# Designing a nanobody against small, acid-soluble spore protein I

An arginine, long and positively charged, sits among hydrophobic neighbours on a helix of the target, small, acid-soluble spore protein I from Paenibacillaceae.

Target sequence: MNITLREAIIQRVTDKNDDELTGIIEDSVGGAEQVLPGLGVLFEIIWQHSEKSAQSQMVTALKEHLA

Starting nanobody: QVQLVESGGGLVQAGGSLRLSCAASGNIYNVYNVGWYRQTPGSQRELVATIEGLIGYRAGNTNYVDSVKGRFTISGDNAKNTVYLQMSSLKPEDTAVYYCNLQGFEDPYEKLQNYWGQGTQVTVSS

Co-folded model of the target and the binder:
């Protein structure tokens, strides 16, 4: 199979339902470093397809927990 | 260079159990799939089981050849970079050299690559 890492991650999640996607995210949180690129691609997709208000809420939550 | 080391093979009586391990080391950035294959002399190497790794082994789909369904279980441990094949209710027909195959990315810019281990012998006596 001649695919890139981003393409492979997207392919792996394309047919997942809401519960399955939630489980993937939850399993990735705090996991091995090898799952971080997948979590990053998922966040990128969520960000790109979220309303500005949702984006702002996500940034607020992030900022409140960095320090 | 990515290296795969299989272990856990040996001699066992029919009905017995073995647990094979495949430990990955070296320059691997991300694991796409891991599989177990087996081969007997004079035959082609055959798929036994696969597990998806990319988004974590717990969320990864598994697949099995029909002849081992219900008897073999593939699983993985992301923290140890290790995949297992739990083999139960072993039959003489399961006798083979078992090979680990890893498909993975050496870095985020490279295409998917294939790696093979050296194999571990499983012998099931009647």
């Amino acid at each position: 199979m001649n695919i890139t890492l981003r393409e492979a991650i997207i392919q792996r999640v394309t047919d997942k339902n809401d519960d399955e996607l939630t489980g993937i995210i939850e399993d990735s949180v705090g996991g091995a470093e090898q799952v971080l690129p997948g979590l990053g691609v998922l966040f990128e997709i969520i960000w790109q397809h979220s309303e500005k208000s949702a984006q702002s809420q996500m940034v607020t939550a992030l900022k409140e927990h960095l320090a | 260079q990515v290296q795969l080391v299989e272990s856990g093979g040996g001699l066992v009586q029919a009905g017995g159990s073995l647990r094979l391990s495949c430990a990955a080391s070296g320059n691997i950035y991300n694991v796409y799939n891991v599989g177990w294959y087996r081969q007997t002399p004079g035959s082609q190497r055959e798929l036994v089981a696969t597990i998806e790794g990319l988004i974590g082994y717990r969320a990864g789909n598994t697949n099995y050849v029909d002849s081992v369904k219900g008897r073999f279980t593939i699983s993985g441990d992301n923290a140890k970079n290790t995949v297992y094949l739990q083999m139960s209710s072993l039959k003489p027909e399961d006798t083979a050299v078992y090979y680990c195959n890893l498909q993975g990315f050496e870095d985020p810019y490279e295409k998917l690559q294939n790696y093979w281990g050296q194999g571990t012998q499983v012998t099931v006596s009647s």

Every structure and outcome here is computed, and none is measured in an assay. Numbering is sequential along each chain and follows no antibody scheme. Residues belong to the nanobody unless marked as the target's. Each trial modifies the running best, initially the starting design.

## Trial 1

Q: Should I expect N33H, G56E and F105I to boost binding?

A: No, expect a decline. The substitutions span all three binding loops, CDR1, CDR2 and CDR3, but neither design is placed reliably on the target, so contacts offer no explanation.

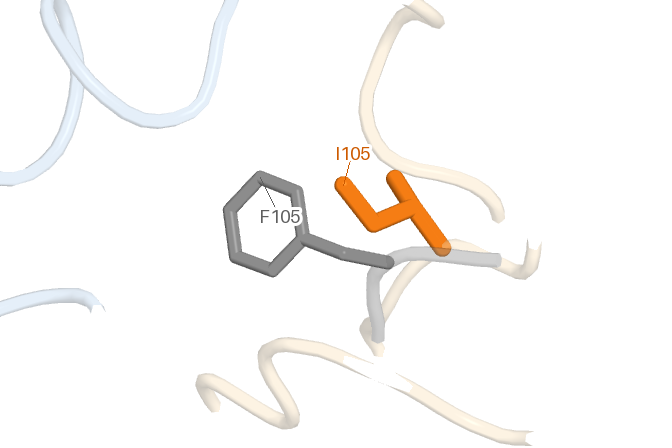
F105I, with the old binder overlaid on the new pose: old side chain gray, new orange, and no target residue (blue in close-ups) near enough to draw. Here and below, any dashes link polar atoms that lie close in one sampled model; a bond that most other predictions lack is treated as absent in the text.

## Trial 2

Q: Is the F105L, L112V variant a stronger or weaker binder than the running best?

A: Weaker, by prediction. Both CDR3 side chains shrink while staying hydrophobic, and their partners are uncertain.

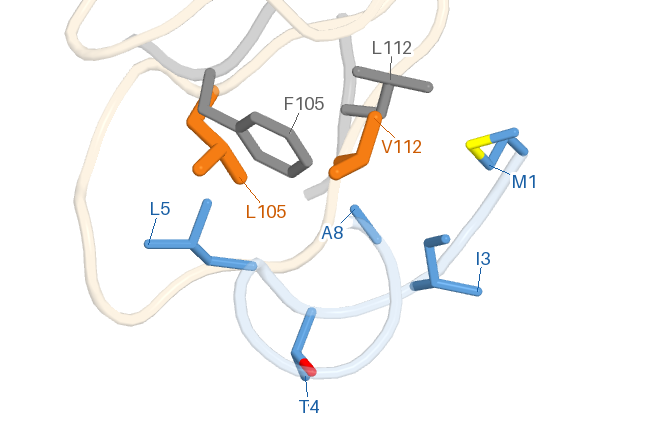
F105L and L112V with target M1, I3, T4, L5 and A8.

## Trial 3

Q: Does L112F raise, lower or preserve binding?

A: It preserves predicted binding. An aromatic ring at this CDR3 position leaves the pose unsettled and is not kept.

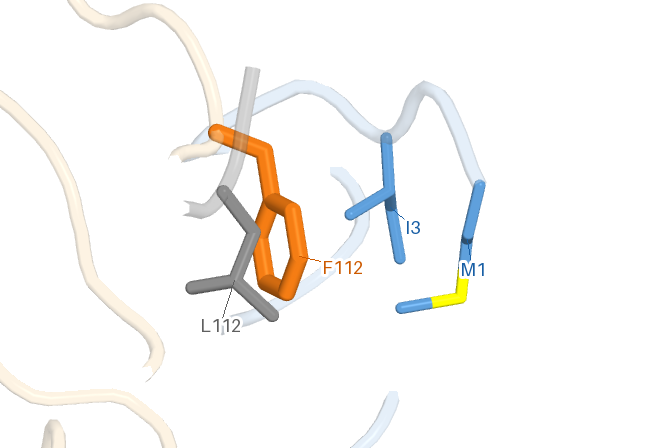
L112F with target M1 and I3.

## Trial 4

Q: Should I expect Y32R, I55T and F105I to boost binding?

A: No, a decline is predicted. CDR1 gains a charge, CDR2 becomes more polar and CDR3 loses a ring, but no dependable pose shows which matters.

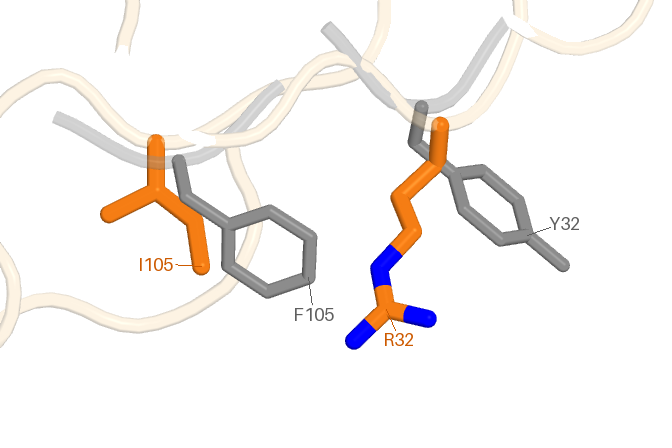
Y32R and F105I, with the old binder overlaid on the new pose and no target residue in range.

## Trial 5

Q: Is the Y32I, N33Q, E52Y variant stronger or weaker than the running best?

A: Weaker, as modelled. CDR1 loses a ring and CDR2 trades an acid for one. The placement stays uncertain, as does the cause.

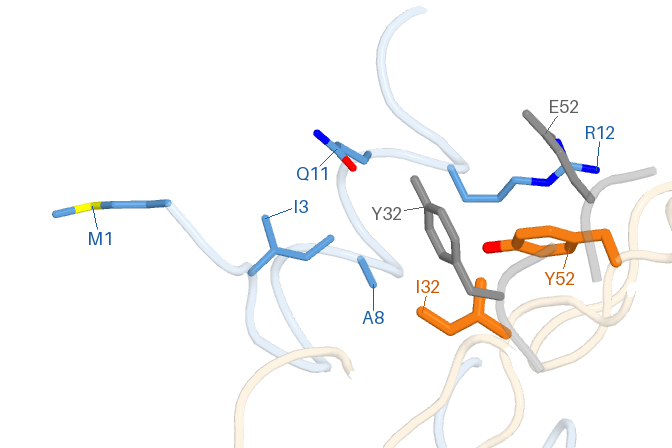
Y32I and E52Y with target M1, I3, A8, Q11 and R12.

## Trial 6

Q: Do I55F and K111R raise, lower or preserve binding?

A: They raise predicted binding, and both carry forward. A credible pose emerges, with F55 in CDR2 nestled against target I9, R12, V13, I24, G38 and L42, its backbone hydrogen-bonded to target S28. This largely hydrophobic pocket plausibly suits a broad nonpolar ring.

In CDR3, R111 rests on target I3, hydrogen-bonds to the backbone of target N2 and forms a salt bridge with target E7. Neither substitution can be credited alone.

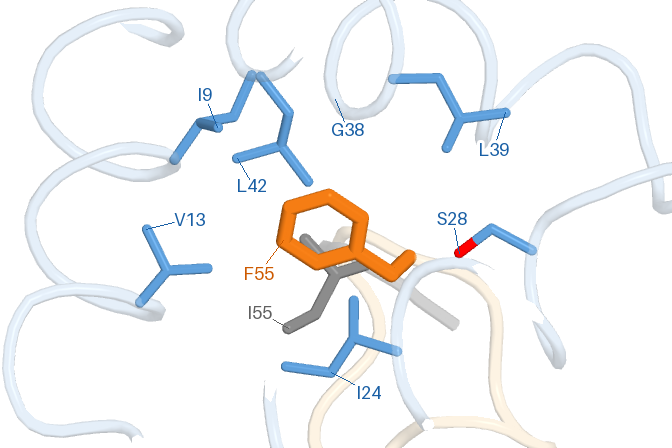
I55F with target I9, V13, I24, S28, G38, L39 and L42.

## Trial 7

Q: Should I expect E52W and G56Y to boost binding?

A: No, expect a decline. In the running best, E52 forms a salt bridge with target R12, and G56 grazes target V35. With both CDR2 positions enlarged, the pose becomes unreliable, obscuring the cause.

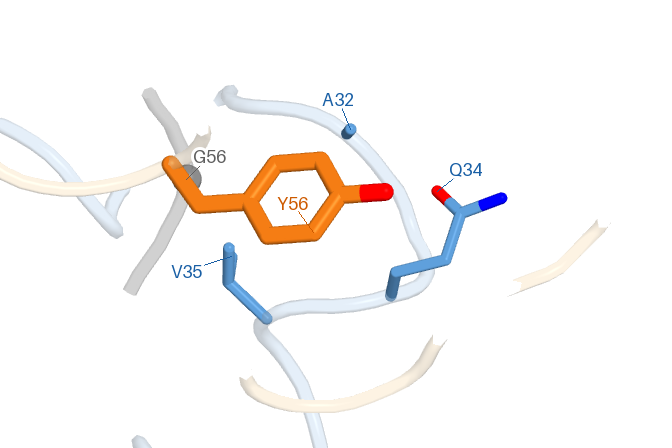
G56Y with target A32, Q34 and V35.

## Trial 8

Q: Is the F55W variant stronger or weaker than the running best?

A: Weaker, by prediction. Tryptophan stays in the pocket and reaches target L39, but loses target R12 and the hydrogen bond to target S28. Framework residues N78 and N81 also lose contacts, suggesting that the larger ring shifts the nanobody.

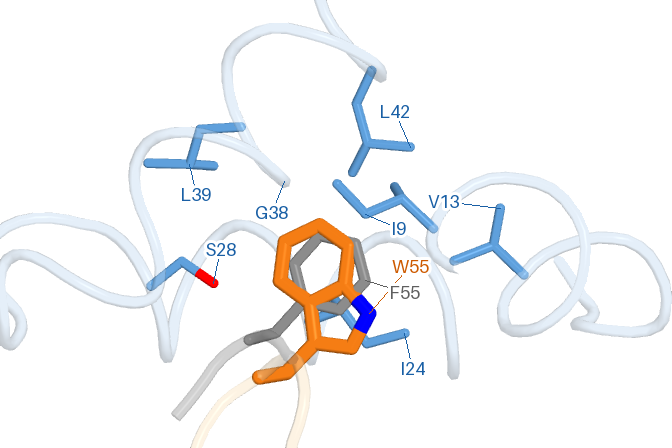
F55W with target I9, V13, I24, S28, G38, L39 and L42.

## Trial 9

Q: Do A59V and L112V raise, lower or preserve binding?

A: They lower predicted binding. V112 retains leucine's contacts with target M1 and I3, but position 59 in CDR2 loses target D27. L54 also leaves target A8 and I9, so CDR2 may sit less snugly.

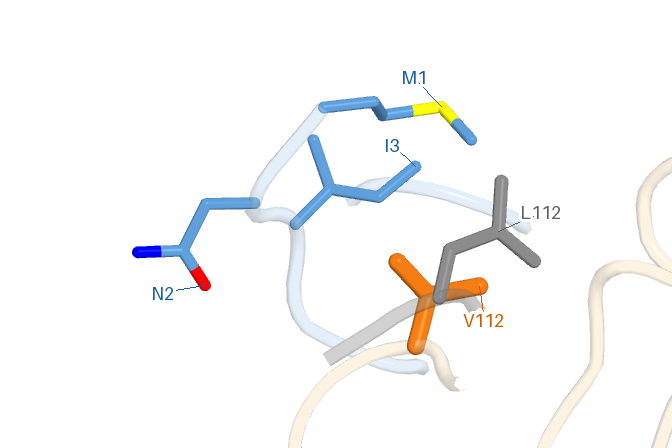
L112V with target M1, N2 and I3.

## Trial 10

Q: Should I expect E52D, L54P and F55L to boost binding?

A: No, a decline is predicted. D52 keeps the salt bridge, but position 54 moves from target A8, I9 and R12 to target Q34. L55 reaches only target A8 and I9, apparently leaving much of the pocket unfilled.

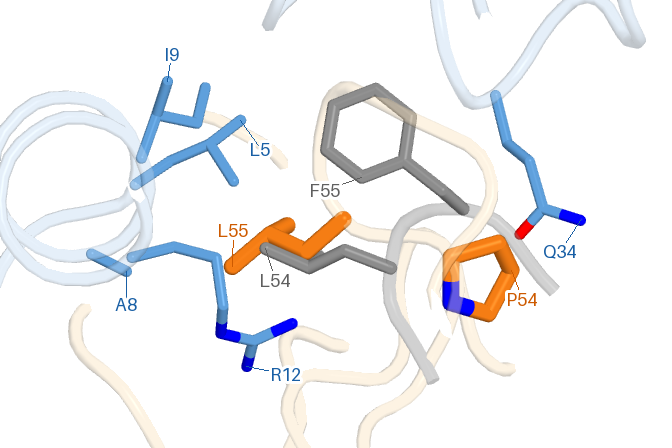
F55L and L54P with target L5, A8, I9, R12 and Q34, the old binder overlaid on the new pose.

## Trial 11

Q: Is the V31I variant stronger or weaker than the running best?

A: Neither: it is predicted to be about on par, and is not kept. V31 in CDR1 has no stable partner, and isoleucine only brushes target Q34, probably burying little extra surface.

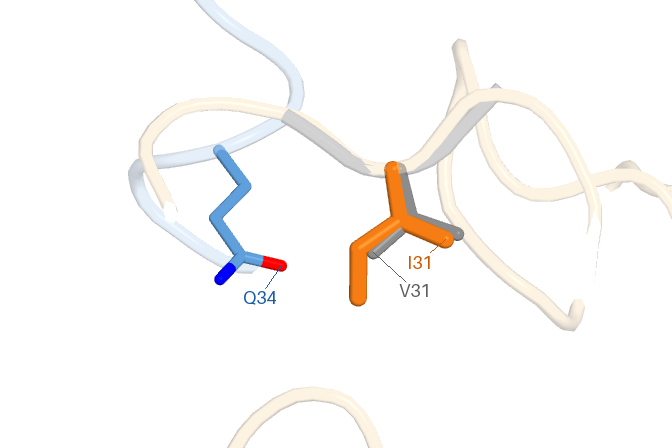
V31I with target Q34.

## Trial 12

Q: Does Y32N raise, lower or preserve binding?

A: It sharply lowers predicted binding. Y32 in CDR1 lies against target M1, A8 and R12, with hydrogen bonds to target Q11 and, through its backbone, target R12. With asparagine the pose becomes uncertain, perhaps because a short amide cannot cover that surface.

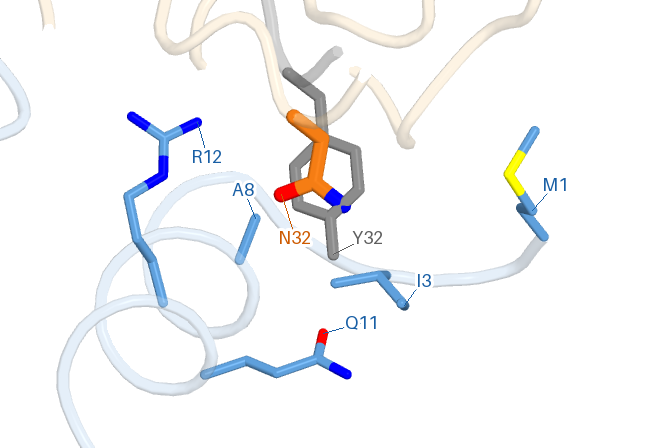
Y32N with target M1, I3, A8, Q11 and R12.

## Trial 13

Q: Should I expect E52W, G56Y and G104A to boost binding?

A: Yes, a boost is predicted, and all three carry forward. W52 gives up the salt bridge but still leans on target R12. Where glycine hardly reached the target, Y56 covers target D27, G31, A32 and V35, with hydrogen bonds to target S28 and the backbone of target A32.

Only G104A separates this variant from trial 7, so it makes the difference in this combination. Neither G104 nor A104 has a steady target contact. Alanine may instead restrict CDR3's flexibility.

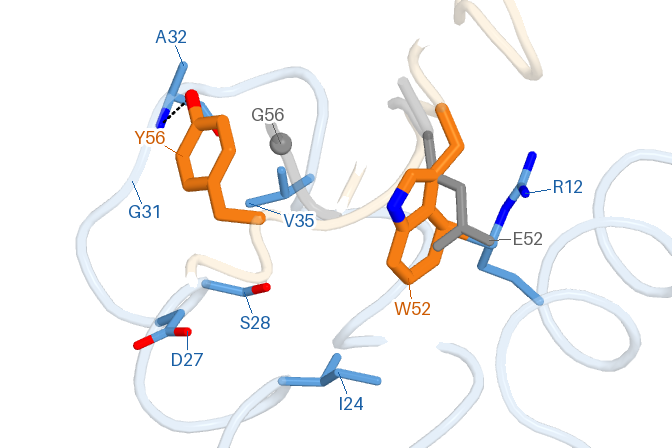
G56Y and E52W with target R12, I24, D27, S28, G31, A32 and V35.

## Trial 14

Q: Is the Y29P, N30D, L54D variant stronger or weaker than the running best?

A: Far weaker, as modelled, with no reliable placement. Beforehand, Y29 contacts target L5, N30 hydrogen-bonds to the backbone of target Q34, and L54 covers target A8 and I9. Burying an acid on that nonpolar patch is probably costly, though the CDR1 substitutions may contribute too.

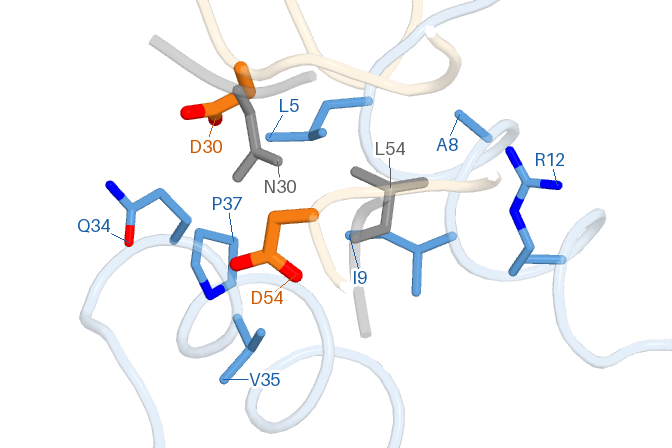
L54D and N30D, overlaid on the earlier pose, with target L5, A8, I9, R12, Q34, V35 and P37.

## Trial 15

Q: Does N30I raise, lower or preserve binding?

A: It raises predicted binding and is kept. This CDR1 position trades its hydrogen bond for contact with target L5 and P37, a nonpolar patch that likely suits isoleucine.

Y29 loosens from target L5 and Y32 loses its bond to target Q11. Meanwhile, W52 gains target I24, and G53 and L54 engage target R12.

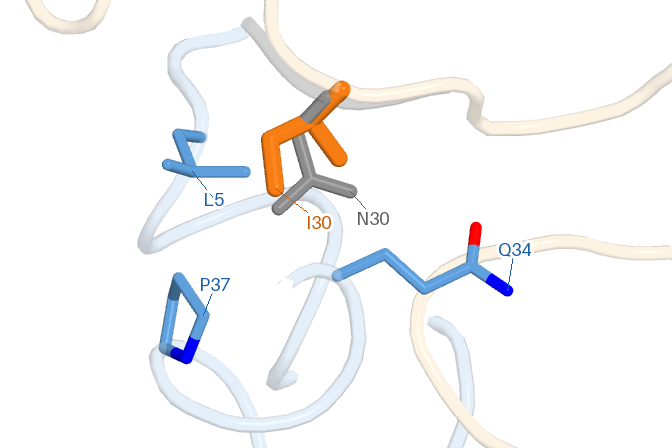
N30I with target L5, Q34 and P37.

## Trial 16

Q: Should I expect E106K to boost binding?

A: No, expect a steep decline. Neither side chain at this CDR3 position steadily touches the target, so direct contacts do not explain it. The charge reversal may act indirectly: W52 loses target K16 and I24, and G53 loses its backbone hydrogen bond to target R12.

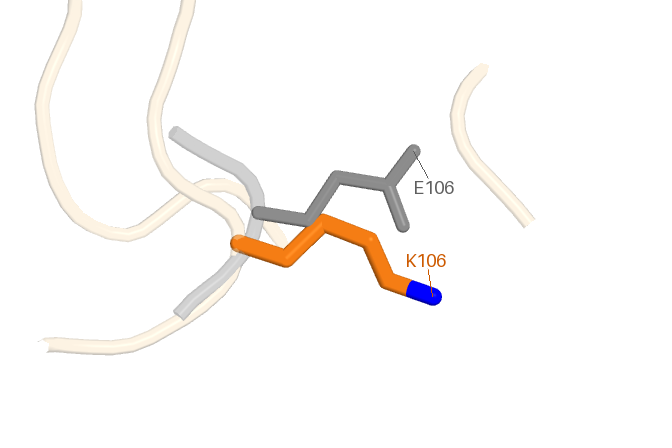
E106K, with no target residue near enough to draw.

## Trial 17

Q: Is the F55W, R111L variant stronger or weaker than the running best?

A: Far weaker, by prediction. W55 keeps the pocket contacts, adding target V35 and a hydrogen bond to target S28, yet W52 and G53 lose contacts. L111 touches target I3 and T4 but lacks arginine's bond to the backbone of target N2. Either substitution could contribute, and F55W alone is already unfavorable in trial 8.

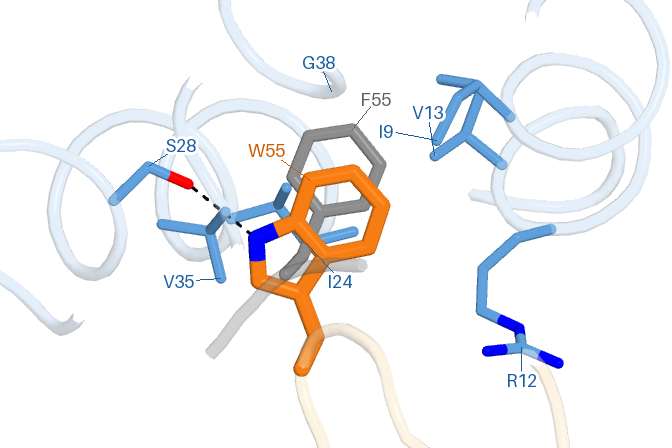
F55W with target I9, R12, V13, I24, S28, V35 and G38.

## Trial 18

Q: Does Y29F raise, lower or preserve binding?

A: It lowers predicted binding. Y29 skims target L5 and P37, and phenylalanine only the former, which explains little. Removing the hydroxyl may have distant effects, since W52, L54 and Y56 each lose an interaction.

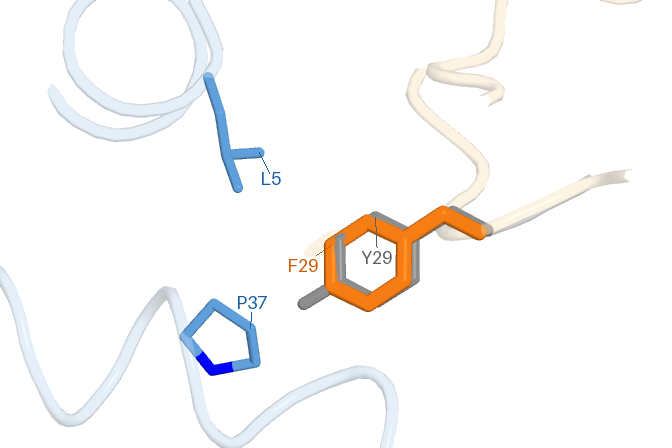
Y29F with target L5 and P37.

## Trial 19

Q: Should I expect V31I, Q103E and E106K to boost binding?

A: No, expect a decline. I31 gains a faint contact with target Q34, position 103 in CDR3 loses one with target M1, and position 106 still has no steady partner. These contacts explain little, though trial 16 makes E106K a suspect.

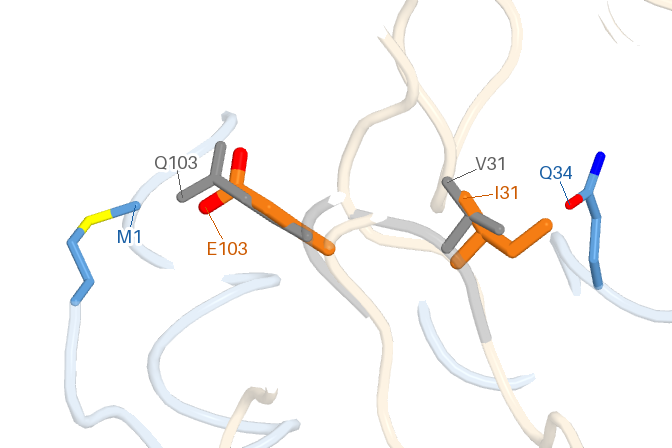
Q103E and V31I with target M1 and Q34.

## What this target wants from a binder

The overall best comes from trial 15 and carries N30I, E52W, I55F, G56Y, G104A and K111R. It is predicted to bind far better than the start, through a confidently modelled interface.

Final sequence: QVQLVESGGGLVQAGGSLRLSCAASGNIYIVYNVGWYRQTPGSQRELVATIWGLFYYRAGNTNYVDSVKGRFTISGDNAKNTVYLQMSSLKPEDTAVYYCNLQAFEDPYERLQNYWGQGTQVTVSS

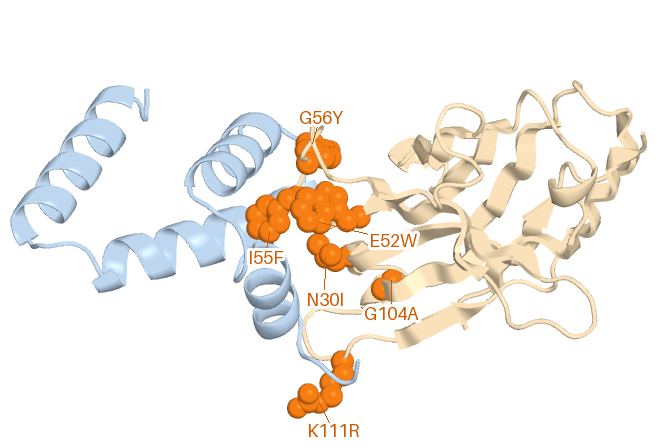
The final complex, with the target pale blue, the binder pale orange and side chains that differ from the start as orange spheres.

The predictions favor an aromatic-rich CDR2. Phenylalanine at 55 fills the pocket around target I9, V13, I24 and L42, with nonpolar L54 beside it. W52 against target R12 and Y56 near target S28 are favored together when alanine occupies 104. Y57 lies on target E20, G23 and I24, and positively charged R58 pairs with target D27.

In CDR1, they favor hydrophobic I30 on target L5 and P37, with aromatic Y32 and polar N33 engaging target R12. In CDR3, hydrophobic F105 and L112 and hydrogen-bonding R111 hold the target's N-terminal stretch.

They disfavor tryptophan at 55, asparagine at 32, phenylalanine at 29 and lysine at 106. Proline and aspartate at 54 also look best avoided, though each is tried only alongside other substitutions.